The target is a Roadblock/LC7 domain-containing protein from Haloferax.

Target sequence: MASVNGPGPDSDVAMDAIRETAEGAVSLVAVYGATAFDLFHVGETVREAFGSRDELVAHLSSLAEETRREFMERGLFSGLSPVQNSVEYRFEERDDYGVLQVYCGGRGMLLFVEPDEPVEPLVRTASQLLGGM

Starting minibinder sequence: SELEELLRKKGFAYPDAERDPGVIHIVIRRGRSVVIAFRVGRRVYAAKFKATSEEISEIIERIRELRREYAAANA

Predicted complex (target, then binder):
């Protein structure tokens, strides 16, 4: 089987699962791969924070690329073999929101969550939506 | 605690220090290896260790508690 799974998850199915899992609001859900960025949900707070869809996509693309580069190229885990040490997720919590990135099958899912949101349940849901772990 | 002491001993700067010193970063690898970095006040902690999903959840909540306690004490 190819290392890249087939089409990404359906956005309605994904949003139902994410909302069932999350305890608080999820203000952004996006799925991305090597060539595309699909916005599944953009909450009002995020829309107000960015002037346009193009500005939002540029920001998210930059965030996704920076994180991928940090994992693959900058040796975030110095001394680790790339083949043996795949990243399953990265979580970044700030005072006002958290950024969760889950990787599976050559694709990523990016979520903005409330502070104090339980992280591991959302990781499991996102991984299942991306094609399992 | 053992977690705080371990994190202090590893004392490396996480690249996110450039973005925001208040960040908690959890990166999970296969085999449950964890790299975590976070800030409490002016101190940045980072460590690499193994943990189960339940332990990771507990660690995140403990970090959140430490940060809240520090904020309350230094408000």
């Amino acid at each position: 089987m190819a290392s890249v799974n087939g089409p990404g998850p359906d956005s309605d199915v994904a949003m139902d699962a994410i909302r069932e899992t999350a305890e608080g609001a999820v203000s952004l859900v996006a799925v991305y791969g090597a060539t595309a960025f699909d916005l599944f949900h953009v909450g009002e707070t995020v829309r107000e924070a960015f002037g346009s869809r193009d500005e939002l996509v540029a920001h998210l693309s930059s965030l996704a690329e920076e994180t991928r580069r940090e994992f693959m190229e900058r040796g975030l885990f110095s001394g680790l073999s790339p083949v043996q040490n795949s990243v399953e997720y990265r979580f970044e919590e700030r005072d006002d929101y958290g950024v969760l990135q889950v990787y599976c099958g050559g694709r990523g899912m990016l979520l903005f969550v409330e502070p104090d949101e339980p992280v591991e349940p959302l990781v499991r849901t996102a991984s299942q939506l991306l094609g399992g772990m | 605690s053992e977690l705080e002491e371990l994190l202090r001993k590893k004392g490396f700067a996480y690249p996110d220090a450039e973005r925001d010193p208040g960040v908690i970063h959890i990166v999970i690898r296969r085999g449950r290896s964890v790299v975590i970095a976070f800030r409490v006040g002016r101190r940045v902690y980072a460590a690499k260790f193994k943990a189960t999903s339940e332990e990771i959840s507990e660690i995140i909540e403990r970090i959140r508690e430490l940060r809240r306690e520090y904020a309350a004490a230094n408000a």

All structures and mutation effects described here are computational predictions, not measurements.

The first design mutates the binder from S to Y at position 53 and scores below the starting sequence, which remains the template. In binder helix 3, S53 hydrogen-bonds to target E120. A bulky ring may not fit there, but the mutant has no reliable pose to check.

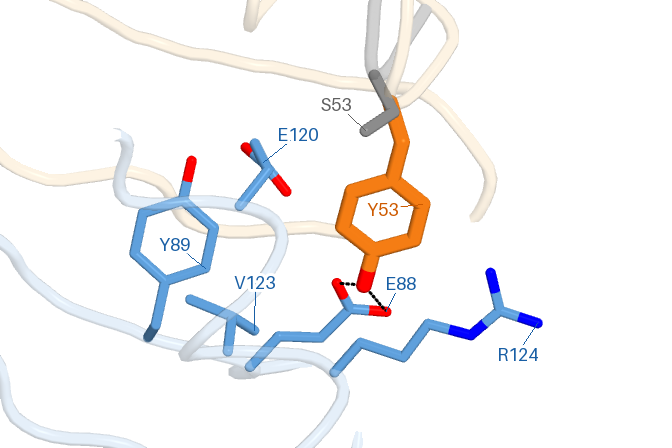
S to Y at position 53, with the old side chain gray, the new one orange, and target residues including E120 and R124 blue. In every panel, a dashed line is a polar contact in that particular model; the text counts only contacts that most of the models share.

Mutating R to A at position 64, in the same helix, is predicted to be very damaging. The arginine forms salt bridges with target E93 and D116 and hydrogen-bonds to the backbone of D116 and E117. Alanine offers none of this, and the binder's placement becomes uncertain.

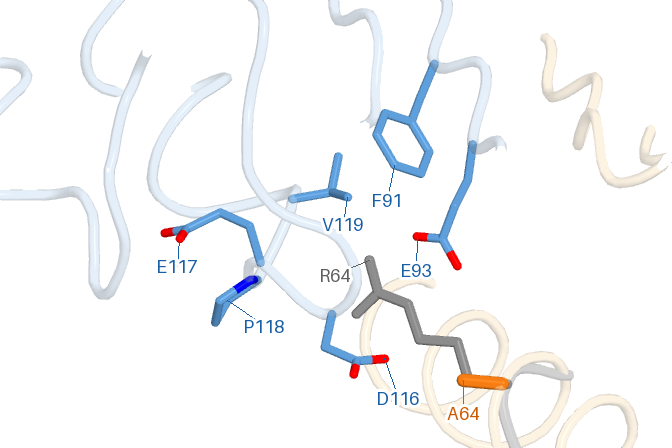
R to A at position 64, overlaid on the template's pose near target E93, D116 and E117.

The more conservative R to K at position 64 also scores far below the template. Lysine keeps the charge, yet no dependable pose emerges. The site probably needs arginine's broad guanidinium group, which can reach carboxylates and backbone oxygens at once.

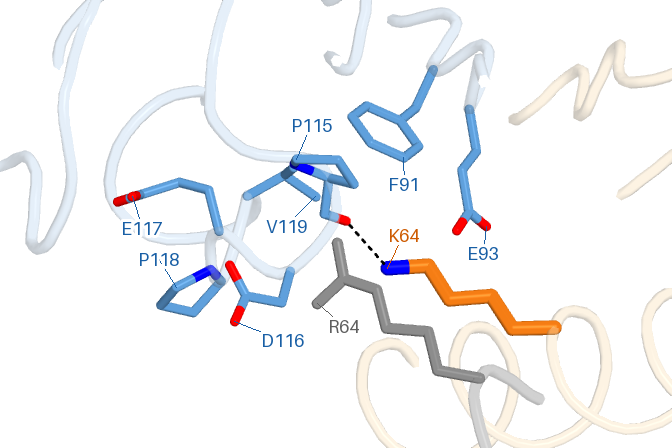
R to K at position 64, near target E93, D116 and E117.

With G to S at position 22, the modelled interaction gets much stronger, and this design becomes the template. In the loop before binder strand 1, glycine only grazes target E93, whereas serine hydrogen-bonds to target R94. Binder Y14 gains a hydrogen bond to target E70, and binder R64 to the backbone of target P115.

The strand pairing changes too: binder H25, R29 and G31 now make backbone bonds with target E93, Y89 and V87, respectively. Serine may favor this alignment through its hydroxyl and by making the loop less flexible.

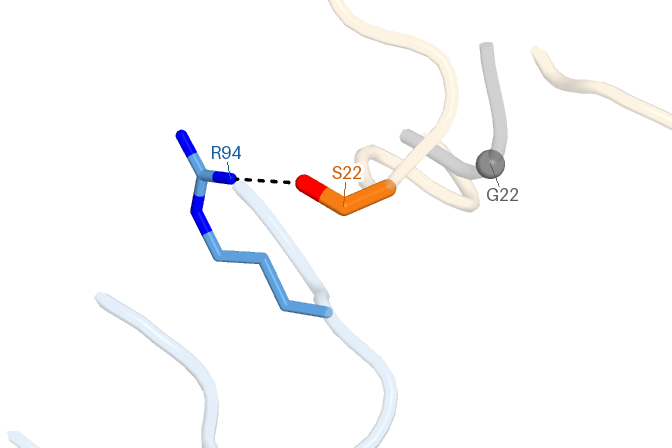
G to S at position 22 beside target R94, with the old binder overlaid on the new pose.

Combining D to E at position 20 with H to K at position 25 weakens the modelled interaction. The binder loop loses its salt bridge from D20 to target R94 despite keeping the charge. On strand 1, lysine gives up histidine's hydrogen bonds to target E93 and only brushes F91 and E92. The pose shifts, and either mutation could be responsible.

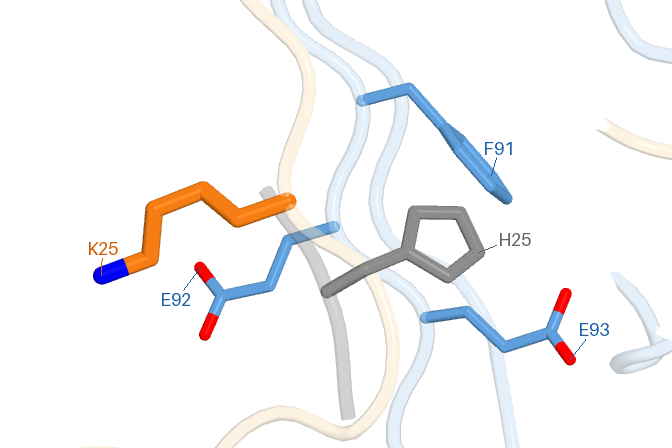
H to K at position 25, near target F91, E92 and E93.

G to N at position 31 is predicted to be highly damaging. Just past strand 1, the glycine makes a backbone bond with target V87 that asparagine loses. The binder shifts, and its I26 pairs with target F91 as in the starting design. This turn may need a backbone shape that glycine adopts more easily.

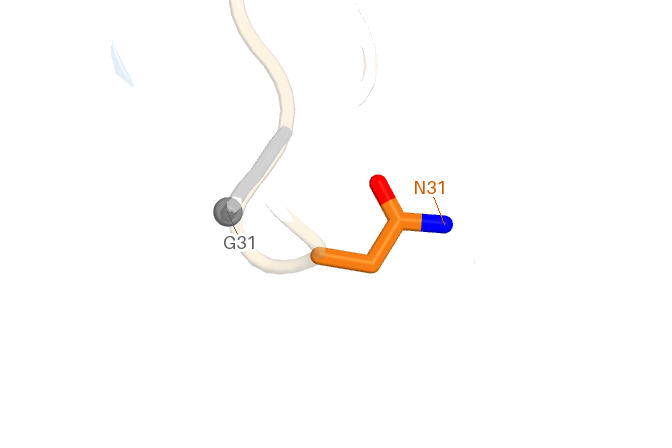
G to N at position 31, with the old binder overlaid on the new pose.

A design with R to Y at position 29 and S to W at position 33 scores far below the template. Binder R29 pairs with target Y89 and forms a salt bridge with E120; in the shifted pose, tyrosine instead meets target E70, F71 and R74. On strand 2, tryptophan loses serine's contact with target F77. Lost charge and added bulk are both plausible causes.

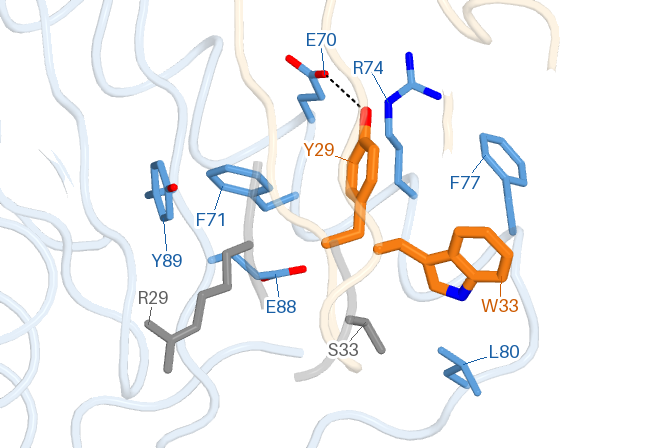
R to Y at position 29 and S to W at position 33, with target E70, F71, R74 and F77.

The modelled interaction gets much weaker with R to E at position 29 and I to S at position 56. Both original residues contact target E120, arginine through a salt bridge and isoleucine by packing from helix 3. Charge repulsion and lost packing could each contribute, though the mutant cannot be placed reliably.

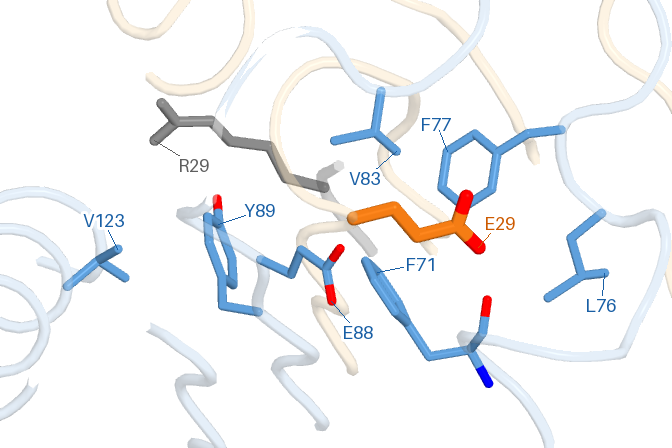
R to E at position 29, overlaid on the template's pose near target E88 and Y89.

Together, I to D at position 24 and H to Y at position 25 are predicted to be very damaging. Both positions pair with the backbone of target E93 in the template, but neither holds a contact in the mutant's different pose. Aspartate may be unwelcome near target E93 and D95, although tyrosine's effect cannot be separated from it.

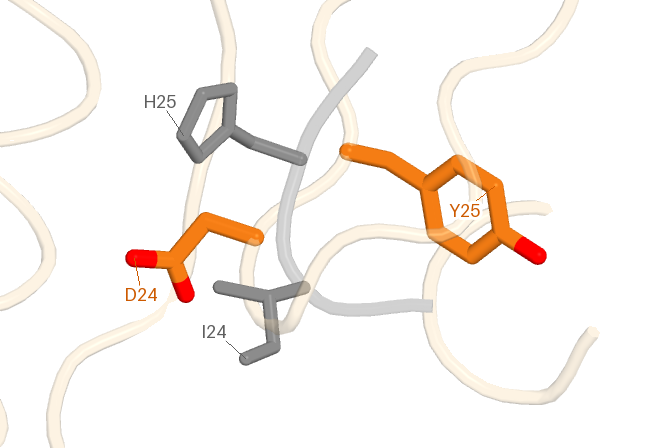
I to D at position 24 and H to Y at position 25, with the old binder overlaid on the new pose.

Changing R to M at position 64 and R to N at position 67 puts the design far below the template. Binder R67 only skims target D95, while R64 bonds to target E93 and the loop from P115 to E117. No trustworthy pose results. Methionine cannot make those bonds, which fits the earlier losses at position 64.

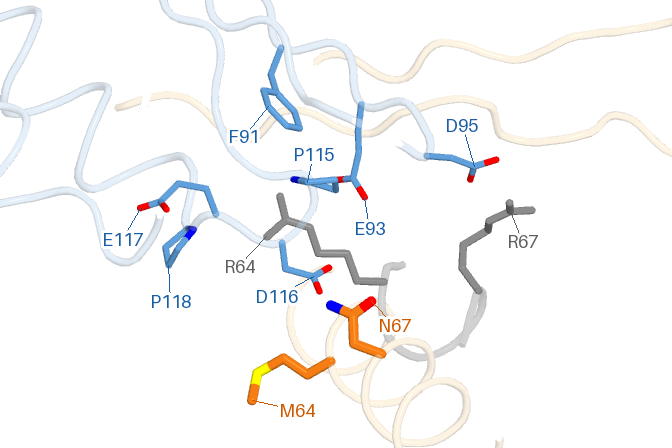
R to M at position 64 and R to N at position 67, overlaid on the template's pose near target E93, D95 and D116.

V to L at position 34 with E to L at position 61 greatly weakens the modelled interaction. Position 34, on strand 2, loses a marginal contact with target F77, and position 61, in helix 3, has no stable contact before or after. Binder K48 loses a hydrogen bond to the backbone of target L76, but the contacts hardly explain so large a drop.

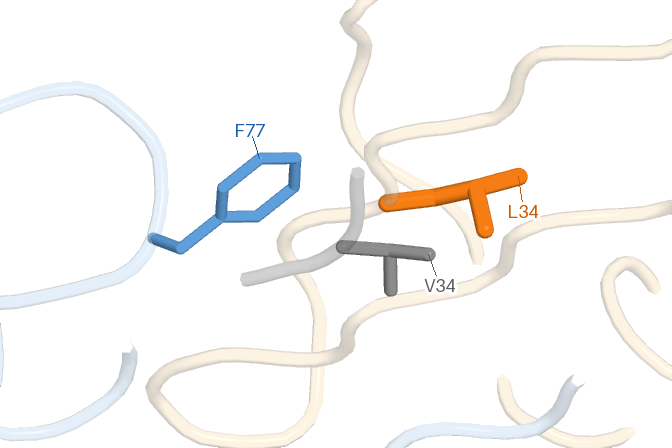
V to L at position 34, near target F77.

Pairing R to L at position 30 with I to L at position 60 is predicted to be severely damaging. Binder R30 lies against target F77 and E88, and binder I60 against target V119. The mutant's pose is unresolved; removing charge near the glutamate or reshaping the hydrophobic contact could be the reason.

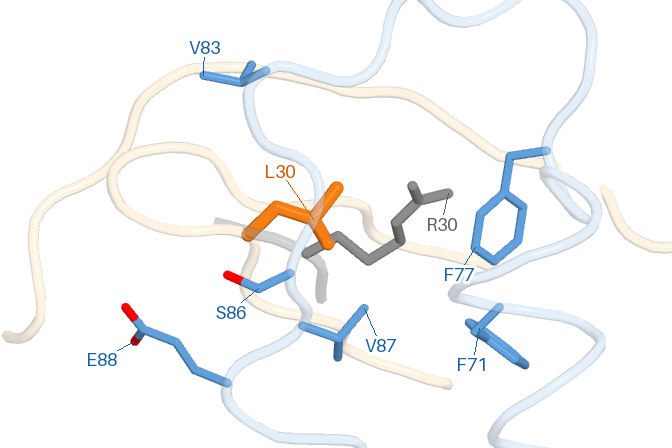
R to L at position 30, near target F71, F77 and E88.

The design carrying Y to N at position 14 and D to G at position 20 scores far below the template. Both loop positions let go: tyrosine's contacts with target E70 and L76 vanish, as does aspartate's salt bridge with target R94. The pose shifts and binder S22 also releases R94, suggesting that these contacts support one another.

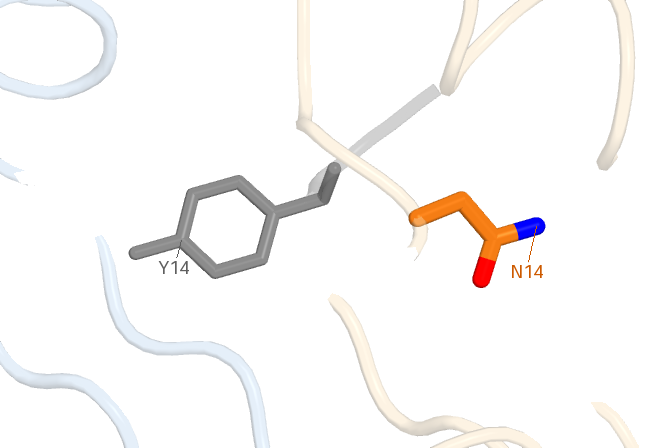
Y to N at position 14, with the old binder overlaid on the new pose.

With S to W at position 22 and S to M at position 33, the modelled interaction gets far weaker. Tryptophan trades the hydrogen bond to target R94 for a glancing contact with E93, and methionine loses target F77 as the binder shifts. Large side chains may fit poorly at either site.

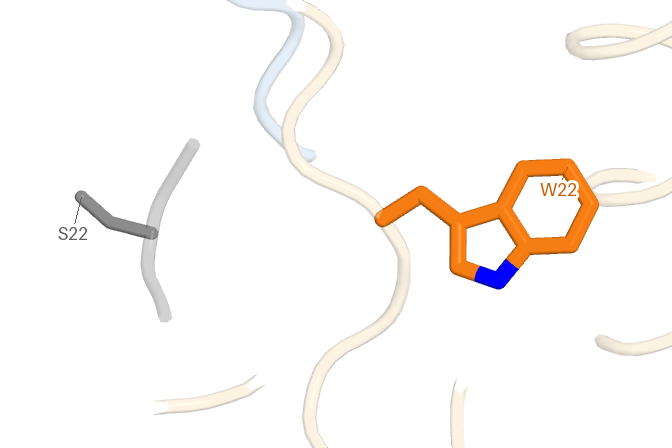
S to W at position 22, with the old binder overlaid on the new pose.

I to F at position 28 plus V to F at position 34 is predicted to be very damaging. Binder F28 keeps isoleucine's contacts with target F71, F77 and R90 and adds E70, while binder F34 reaches target Y89 in place of F77. The contacts do not explain the loss, so added packing alone is a poor guide.

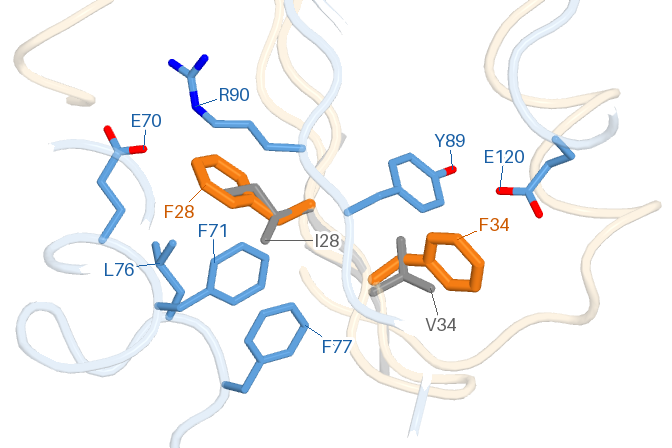
I to F at position 28 and V to F at position 34, with target F71, F77, Y89 and R90.

I to N at position 24 plus H to L at position 25 is predicted to be strongly advantageous, and both mutations join the template. Each position keeps its backbone pairing with target E93. Asparagine hydrogen-bonds to target D95, where isoleucine only packs, and leucine rests against E93 without histidine's additional hydrogen bond. A neutral amide may suit this acidic stretch better than the aspartate tried earlier, but neither mutation can be credited alone.

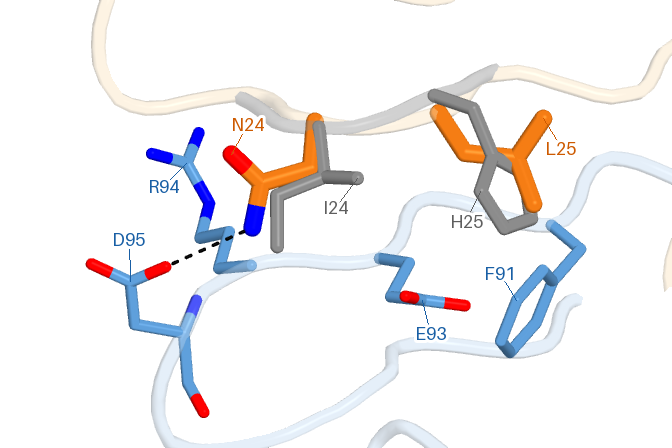
I to N at position 24 and H to L at position 25, with target F91, E93, R94 and D95.

Mutating S to G at position 53 and I to T at position 59 gives a design far below the new template. The hydrogen bond from binder S53 to target E120 disappears, and a different pose brings the previously unengaged position 59 against target L80. As with tyrosine at 53, losing serine's bond may matter, though either mutation could also unsettle helix 3.

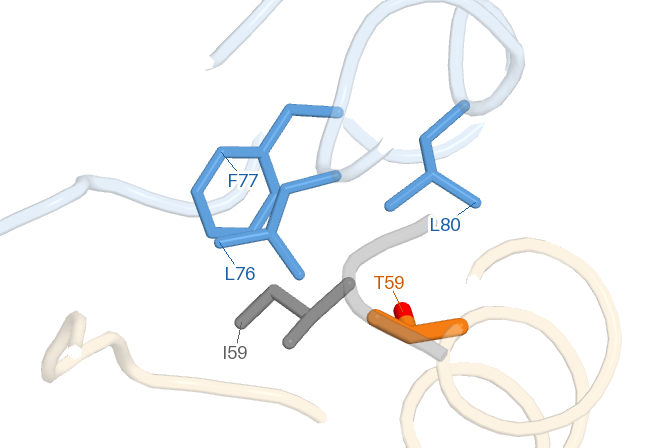
I to T at position 59 near target L76, F77 and L80, with the old binder overlaid on the new pose.

S to N at position 33 and I to V at position 59 are predicted to be tolerated together, with no clear gain, so the template stays. Asparagine keeps the contact with target F77 and adds L80, while position 59 remains unengaged. Position 33 appears to accept a modest polar side chain.

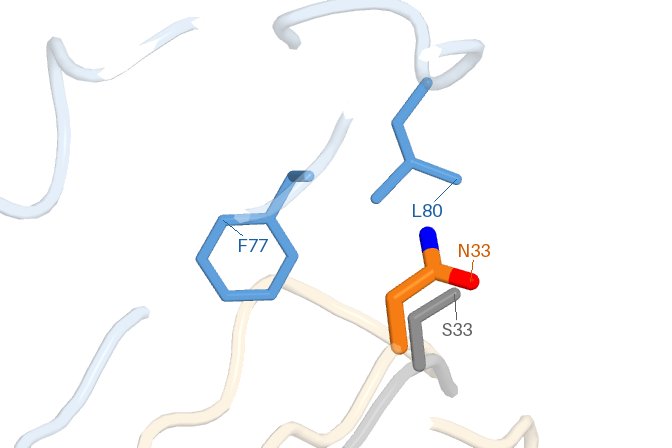
S to N at position 33, beside target F77 and L80.

Y to F at position 14 scores about level with the template and is not kept. In this template the tyrosine simply rests on target L76. Phenylalanine loses that contact, and binder N24 stops packing against target R94, so neither contact seems essential.

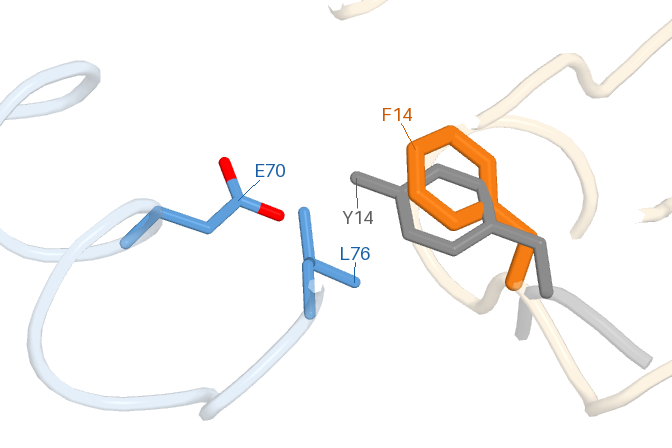
Y to F at position 14, near target E70 and L76.

The best design overall carries G to S at position 22, I to N at position 24 and H to L at position 25. It scores far above the start, and its interface is predicted with confidence.

Final sequence: SELEELLRKKGFAYPDAERDPSVNLIVIRRGRSVVIAFRVGRRVYAAKFKATSEEISEIIERIRELRREYAAANA

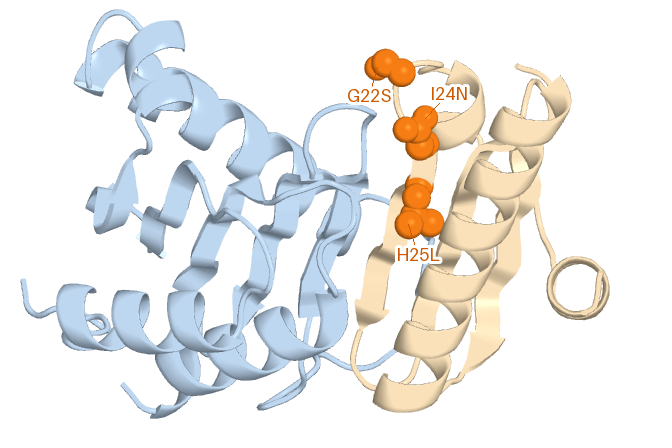
The final complex, with the target pale blue, the binder pale orange and the mutated side chains as orange spheres.

The predictions favor a binder that pairs a strand along target V87 to E93, using the backbone of binder positions 24, 25, 27, 29 and 31. At one end, binder D20, S22 and N24 offer short polar side chains to target R94 and D95, with L25 alongside. At the other, binder R29 and R30 meet the negative charges of target E120 and E88, and glycine is preferred at 31. Binder I28 and V35 supply aliphatic packing around target F77, with serine or asparagine accepted at 33.

In helix 3, the clearest preference is arginine at 64, facing target E93 and the loop from P115 to E117; even lysine does not substitute. Binder S53 and I56 contact target E120, and binder I60 covers target V119.

The predictions argue against replacing binder R64, G31 or S53. Less certainly, because the mutations come in pairs, they also disfavor replacing binder D20, placing acids at 24 or 29, and putting bulky aromatics at 22, 28, 33 or 34.